Interviewer: A phenylalanine stands out as the only aromatic residue at this largely helical site on Ribonuclease P protein component 4.

The target sequence is: MSQKTIAWDRIVQLNKKAGEFKSDSELSTNCLKVMENIASRLDITLTKEIKRSYCKSCKTIYGNCRVRLRKGIVTVTCGNCGDIRRLPYVKSTKLRNEKN

The starting minibinder is: DQEEEEEEIEILREIYELELELFIKVFRKAAKRNPSPPSEIEEIISLIQRFLKKLRESKDEDLFPEADKLLERAWKVAEEIYRLIEEEEQQ

A model of the two together, with the target as the first chain:
């Protein structure tokens, strides 16, 4: 079994378990820290699903966050530390490029 | 590349060590907060410590499936311990 397949299994499991134990912030946060360490050591890019599941600043699974949409930008504010994450929401950009 | 692949295998071994070491910390903390049943907690800690020693001393990646099984068992034990802690805190 390849090391990247094994690493992905650990990453997915750690992200899933961090969510299951989110009521225990120490356990959940340590799961996410180990997950990030694994990804960093093997130069693995975490999926969008995993990256969106937690706050990178305080390593806390999102369960108490504020989500706002303004002018095509989704803003997520962490309810634990207040960190702000911005994700573009732009459906029409592809149509503009094709018009040219 | 054989040398790059061997380095990646060693890094993966370290990753298993990191997750197993997490459980030693978790179980020791849980033992302090929930004395029931302490022998099962000490048993899983001892099993993890013996496996970690074996994993660190061996370069044999055949141990990785065994590590997966031990991690699955450790997660099940942790789930039960945390459920018991929550019940006691409600009293």

How do we judge substitutions in the binder?

Designer: Each step is compared with the template, the best design so far, initially one with no reliable binding pose. All structures and binding effects are predictions, and none of these binders has been made or tested.

Interviewer: Is the predicted effect of L12F on affinity positive, negative or null?

Designer: About null, so the template stays. The new phenylalanine in helix 1 lies against the target's Gln3, Ala7 and Leu42, but these contacts bring no clear advantage.

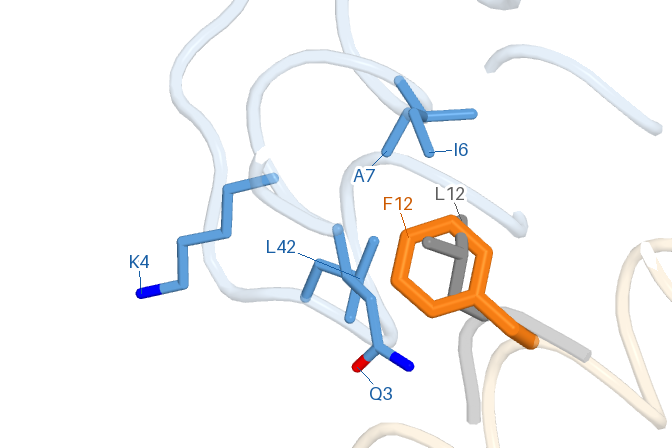
L12F near target Gln3, Ala7 and Leu42, with the old side chain gray, the new one orange and target residues blue. Here and below, any dashes link polar atoms that lie close in one sampled model; the text goes by what most predictions agree on, which may be fewer bonds.

Interviewer: Should E14V be avoided?

Designer: Not necessarily; it is predicted to be neutral, and is not kept. With either side chain at this helix 1 position, the pose remains uncertain.

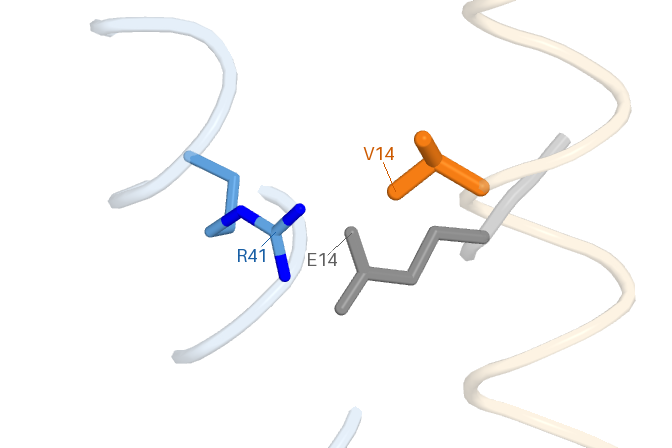
E14V with target Arg41.

Interviewer: Is the L18E variant predicted to be the better binder?

Designer: Yes, and it becomes the template. A pose now emerges, with this helix 1 glutamate resting against the target's Val34 and hydrogen-bonding to its Asn37. Leucine cannot form that bond, which may help fix the binder's position.

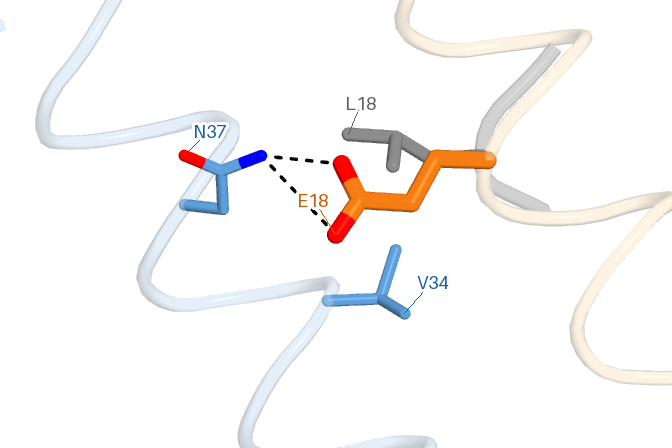
L18E with target Val34 and Asn37.

Interviewer: With A78L+Y82N, would the binder hold on more firmly?

Designer: Much more firmly, by prediction, and both are kept. In helix 3, Ala78 meets only the target's Phe21, while leucine also reaches its Leu27. Tyr82 contacts both and hydrogen-bonds to the target's Asp24, whereas asparagine just grazes Phe21. Leucine may take over the hydrophobic patch, but the two effects cannot be separated.

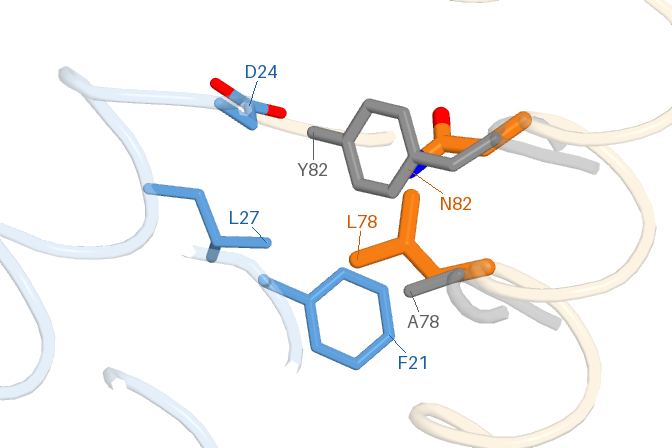
A78L+Y82N with target Phe21, Asp24 and Leu27.

Interviewer: What is your estimate for E5W+E61N+W75L: does it strengthen, weaken or preserve binding?

Designer: It weakens it greatly, by this estimate, and is dropped. No dependable pose remains. The binder's Glu5 and Glu61 only brush target Gln3, but its Trp75, in helix 3, spans target Lys17, Phe21, Leu27 and Cys31. Losing that broad ring is the likeliest cause, though it is not isolated.

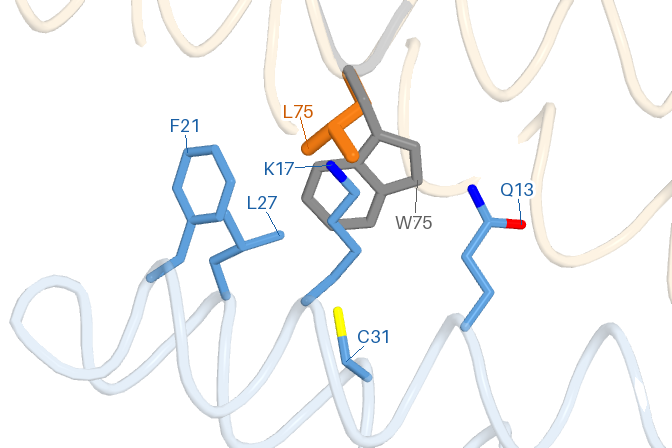
W75L laid onto the template's pose, with target Lys17, Phe21, Leu27 and Cys31.

Interviewer: Which way does predicted affinity move with L78I?

Designer: Sharply downward, so leucine stays. Its packing against the target's Phe21 and Leu27 gives way to an uncertain pose. Isoleucine is equally hydrophobic but branches nearer the backbone, which probably fits this spot poorly.

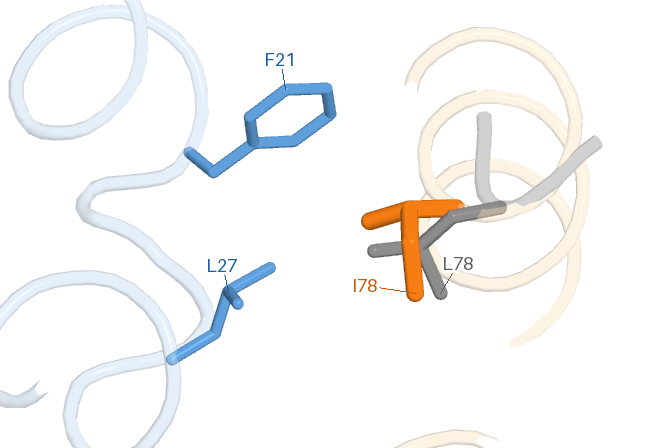
L78I with target Phe21 and Leu27.

Interviewer: And is the computed effect of E79K positive, negative or null?

Designer: Positive, giving a new template. The helix 3 glutamate lies against the target's Phe21, whereas lysine forms a salt bridge with its Glu20. A positive charge plausibly suits that acidic neighbor better.

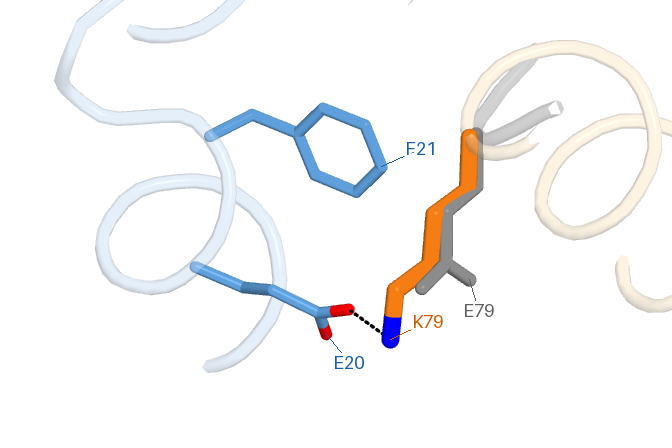
E79K with target Glu20 and Phe21.

Interviewer: Is E14K+W75F something to avoid?

Designer: Yes, predicted binding drops steeply, and the template stands. The pose becomes unreliable. The pair removes Glu14's salt bridge to target Arg41 and shrinks the ring on target Phe21 and Leu27, so either could be responsible.

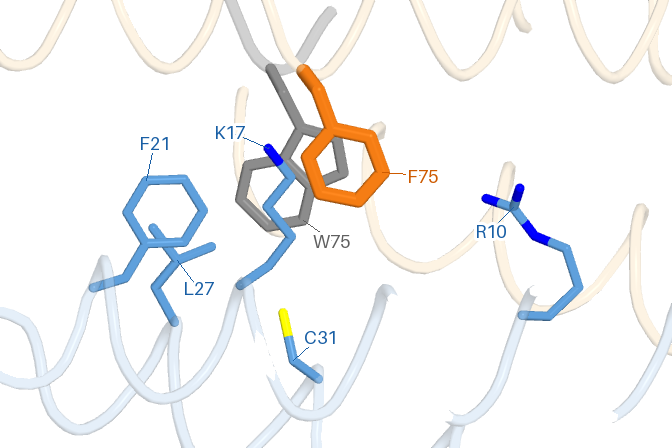
W75F with target Lys17, Phe21, Leu27 and Cys31.

Interviewer: Does I11L make a better predicted binder?

Designer: No, a far worse one, and isoleucine stays. In helix 1, Ile11 contacts the target's Arg41 and Leu42; leucine keeps only Leu42. The binder's Glu14 gains packing on Arg41 and its Ile15 on Leu42, but its Glu8 and Leu12 lose Leu42, and its Ile9 loses target Gln3. The altered shape seems to unsettle this whole stretch.

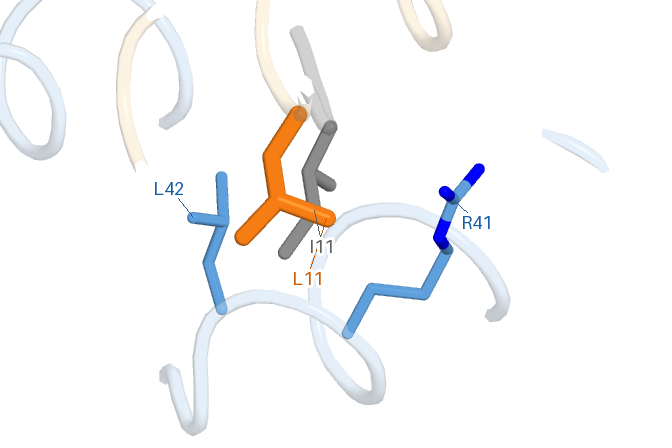
I11L with target Arg41 and Leu42.

Interviewer: Would E14K alone give a firmer hold?

Designer: No, a much looser one in the prediction, so it is discarded. The salt bridge to the target's Arg41 disappears, and lysine hardly reaches that residue, presumably because like charges repel. The binder's Glu8 and Leu12 also leave target Leu42, although its Ile15 gains that contact.

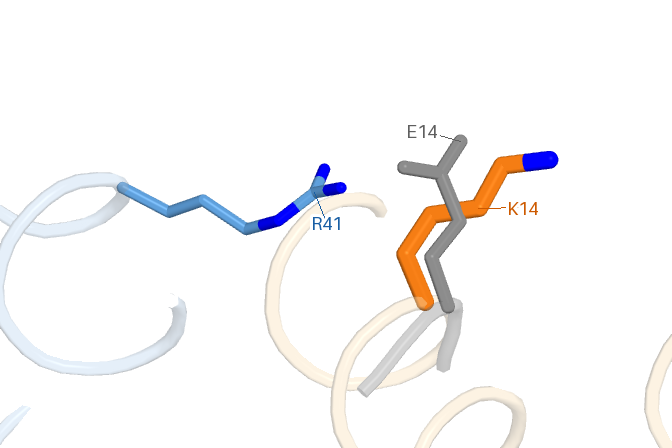
E14K with target Arg41.

Interviewer: Your best estimate for I11L+K29R?

Designer: It weakens binding, by this estimate, and is not adopted. Leu11 again misses the target's Arg41. Further along helix 1, Lys29 pairs with target Glu26, while arginine bridges to both Glu26 and Asp24. The loss is smaller than with I11L alone, suggesting that arginine compensates in part.

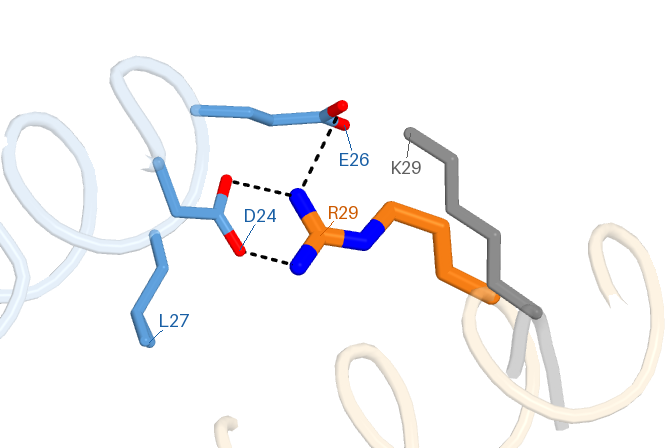
K29R with target Asp24, Glu26 and Leu27.

Interviewer: Where does P65L send the affinity?

Designer: Downward, as modelled, so proline remains. Neither side chain at this helix 3 position makes a lasting contact with the target, so the contacts do not explain it.

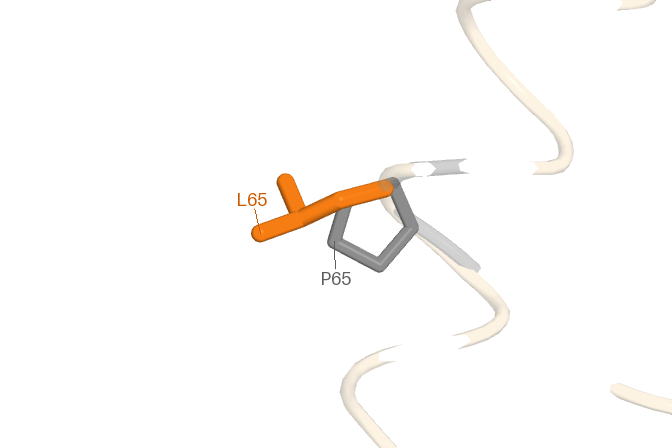
P65L, with no target residue close enough to be drawn.

Interviewer: Is E61L+P65L+D68S positive, negative or null for predicted affinity?

Designer: Strongly negative, and the template is unchanged. Helix 3 loses Glu61's hydrogen bond to target Gln3 and Asp68's salt bridge to target Arg10, and the binder's Ile9 also leaves Gln3. These losses seem to add to the cost of P65L, but their shares are unknown.

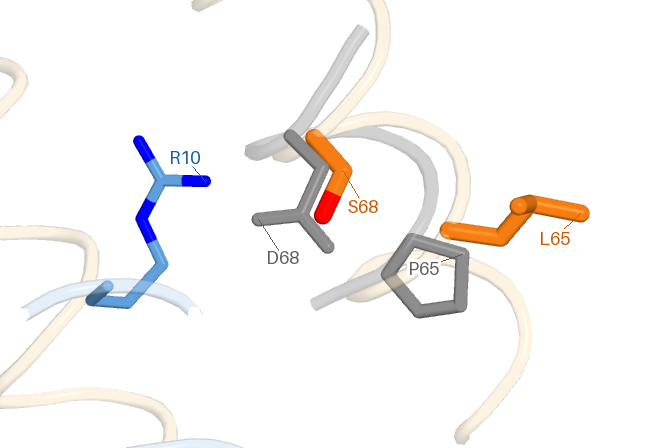
P65L and D68S with target Arg10.

Interviewer: Should we steer clear of E18L+K29Y?

Designer: Yes, computed binding falls a long way, and we keep neither. The pair removes Glu18's hydrogen bond to target Asn37 and Lys29's salt bridge to target Glu26, and no clear pose survives. That fits the earlier gain from L18E, though tyrosine may contribute too.

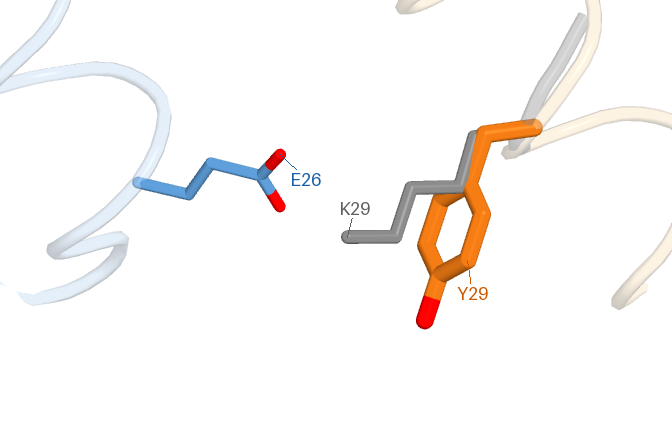
K29Y laid onto the template's pose, with target Glu26.

Interviewer: Is L12V+E14K+L22Y predicted to improve on the template?

Designer: No, it is predicted far worse, with an uncertain pose, and is set aside. In the template, Leu12 nestles among target Gln3, Ile6, Ala7 and Leu42, and Leu22 meets target Asn30. Valine may be too short and tyrosine too bulky, but E14K is already very costly alone, so neither can be judged.

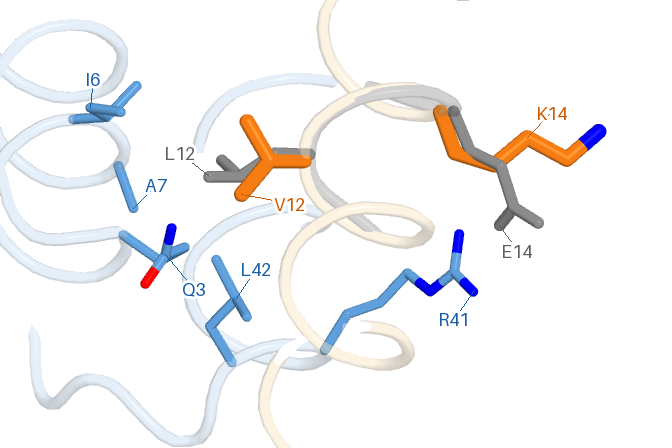
L12V and E14K laid onto the template's pose, with target Gln3, Ile6, Ala7, Arg41 and Leu42.

Interviewer: With W75F by itself, would the binder grip more firmly?

Designer: No, far less firmly by prediction, so tryptophan stays. Phenylalanine retains the target's Lys17, Phe21 and Cys31 but misses Leu27. The binder's Tyr16 also loses target Ile6, and a new salt bridge from its Glu72 to Lys17 does not compensate. This patch appears to need the larger ring.

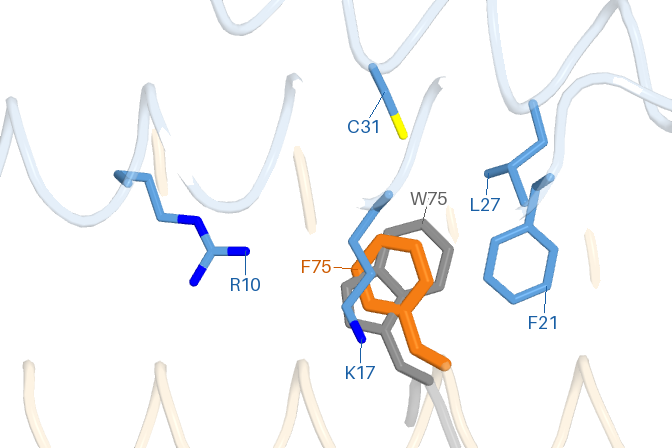
W75F with target Lys17, Phe21, Leu27 and Cys31.

Interviewer: Would you estimate that E8Y strengthens, weakens or preserves binding?

Designer: Weakens, by this estimate, so it is left out. Tyrosine in helix 1 keeps glutamate's contacts with target Gln3 and Leu42 and adds Lys4. The binder's Glu5 gains a hydrogen bond to Gln3 and its Ile15 reaches Leu42, but its Leu12 loses Leu42. That displaced packing may outweigh the additions.

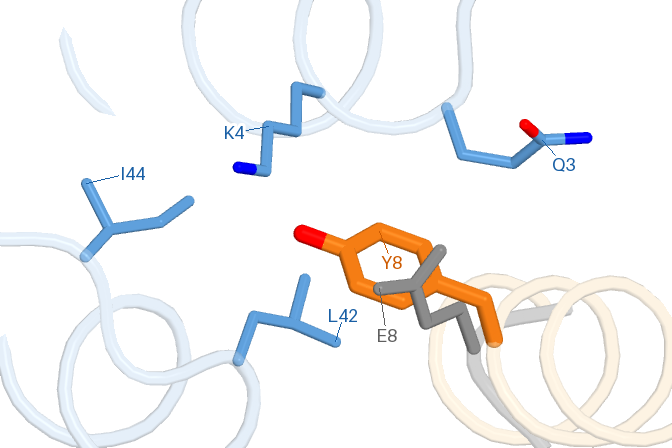
E8Y with target Gln3, Lys4 and Leu42.

Interviewer: In which direction does predicted affinity move with K29R+D68S+E72D?

Designer: Upward, and all three are kept. Arg29 adds target Asp24 to lysine's salt bridge with Glu26. In helix 3, Asp72 hydrogen-bonds to target Gln13, which glutamate only skims, while Ser68 gives up the salt bridge to target Arg10. That bridge seems dispensable in this combination, but no single substitution can take the credit.

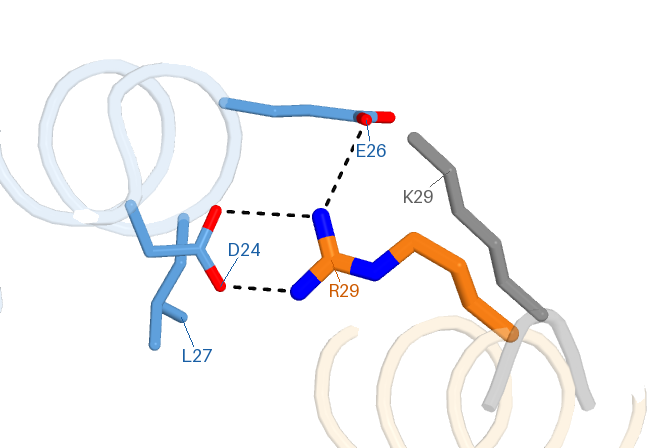
K29R with target Asp24, Glu26 and Leu27.

Interviewer: Which design is best overall?

Designer: This one, carrying L18E+K29R+D68S+E72D+A78L+E79K+Y82N. It has a confidently modelled interface and is predicted to bind far better than the start.

Its sequence is: DQEEEEEEIEILREIYEEELELFIKVFRRAAKRNPSPPSEIEEIISLIQRFLKKLRESKDEDLFPEASKLLDRAWKVLKEINRLIEEEEQQ

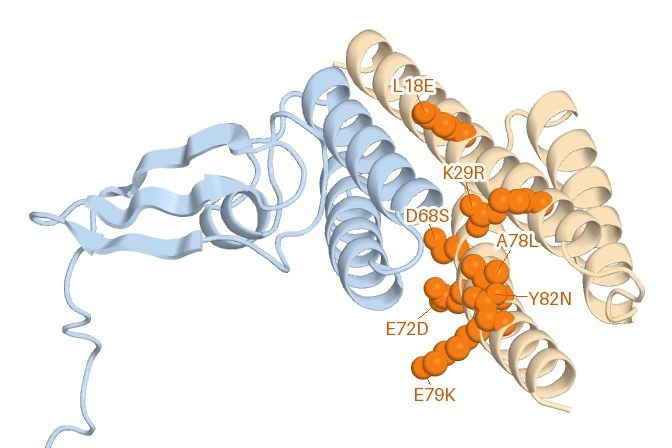
The final complex, with the target pale blue, the binder pale orange and side chains that differ from the start as orange spheres.

Interviewer: What does this target want from a binder?

Designer: The predictions favor closely fitted hydrophobic side chains in two places. The binder's Trp75 and Leu78 cover the patch around target Phe21, while its Ile11 and Leu12 pack around target Leu42.

They also favor matched polar partners. On the binder, that means acidic Glu14 facing Arg41, Glu18 hydrogen-bonding to Asn37, basic Lys79 facing Glu20, and probably Arg29 facing Asp24 and Glu26. The binder's Glu19 pairs with target Arg10 too, though no step varies it.

They disfavor a smaller ring at binder position 75, lysine at 14, tyrosine at 8 and leucine in place of Pro65. Even exchanging leucine and isoleucine at 11 or 78 carries a large predicted cost, so shape appears to matter as much as hydrophobicity.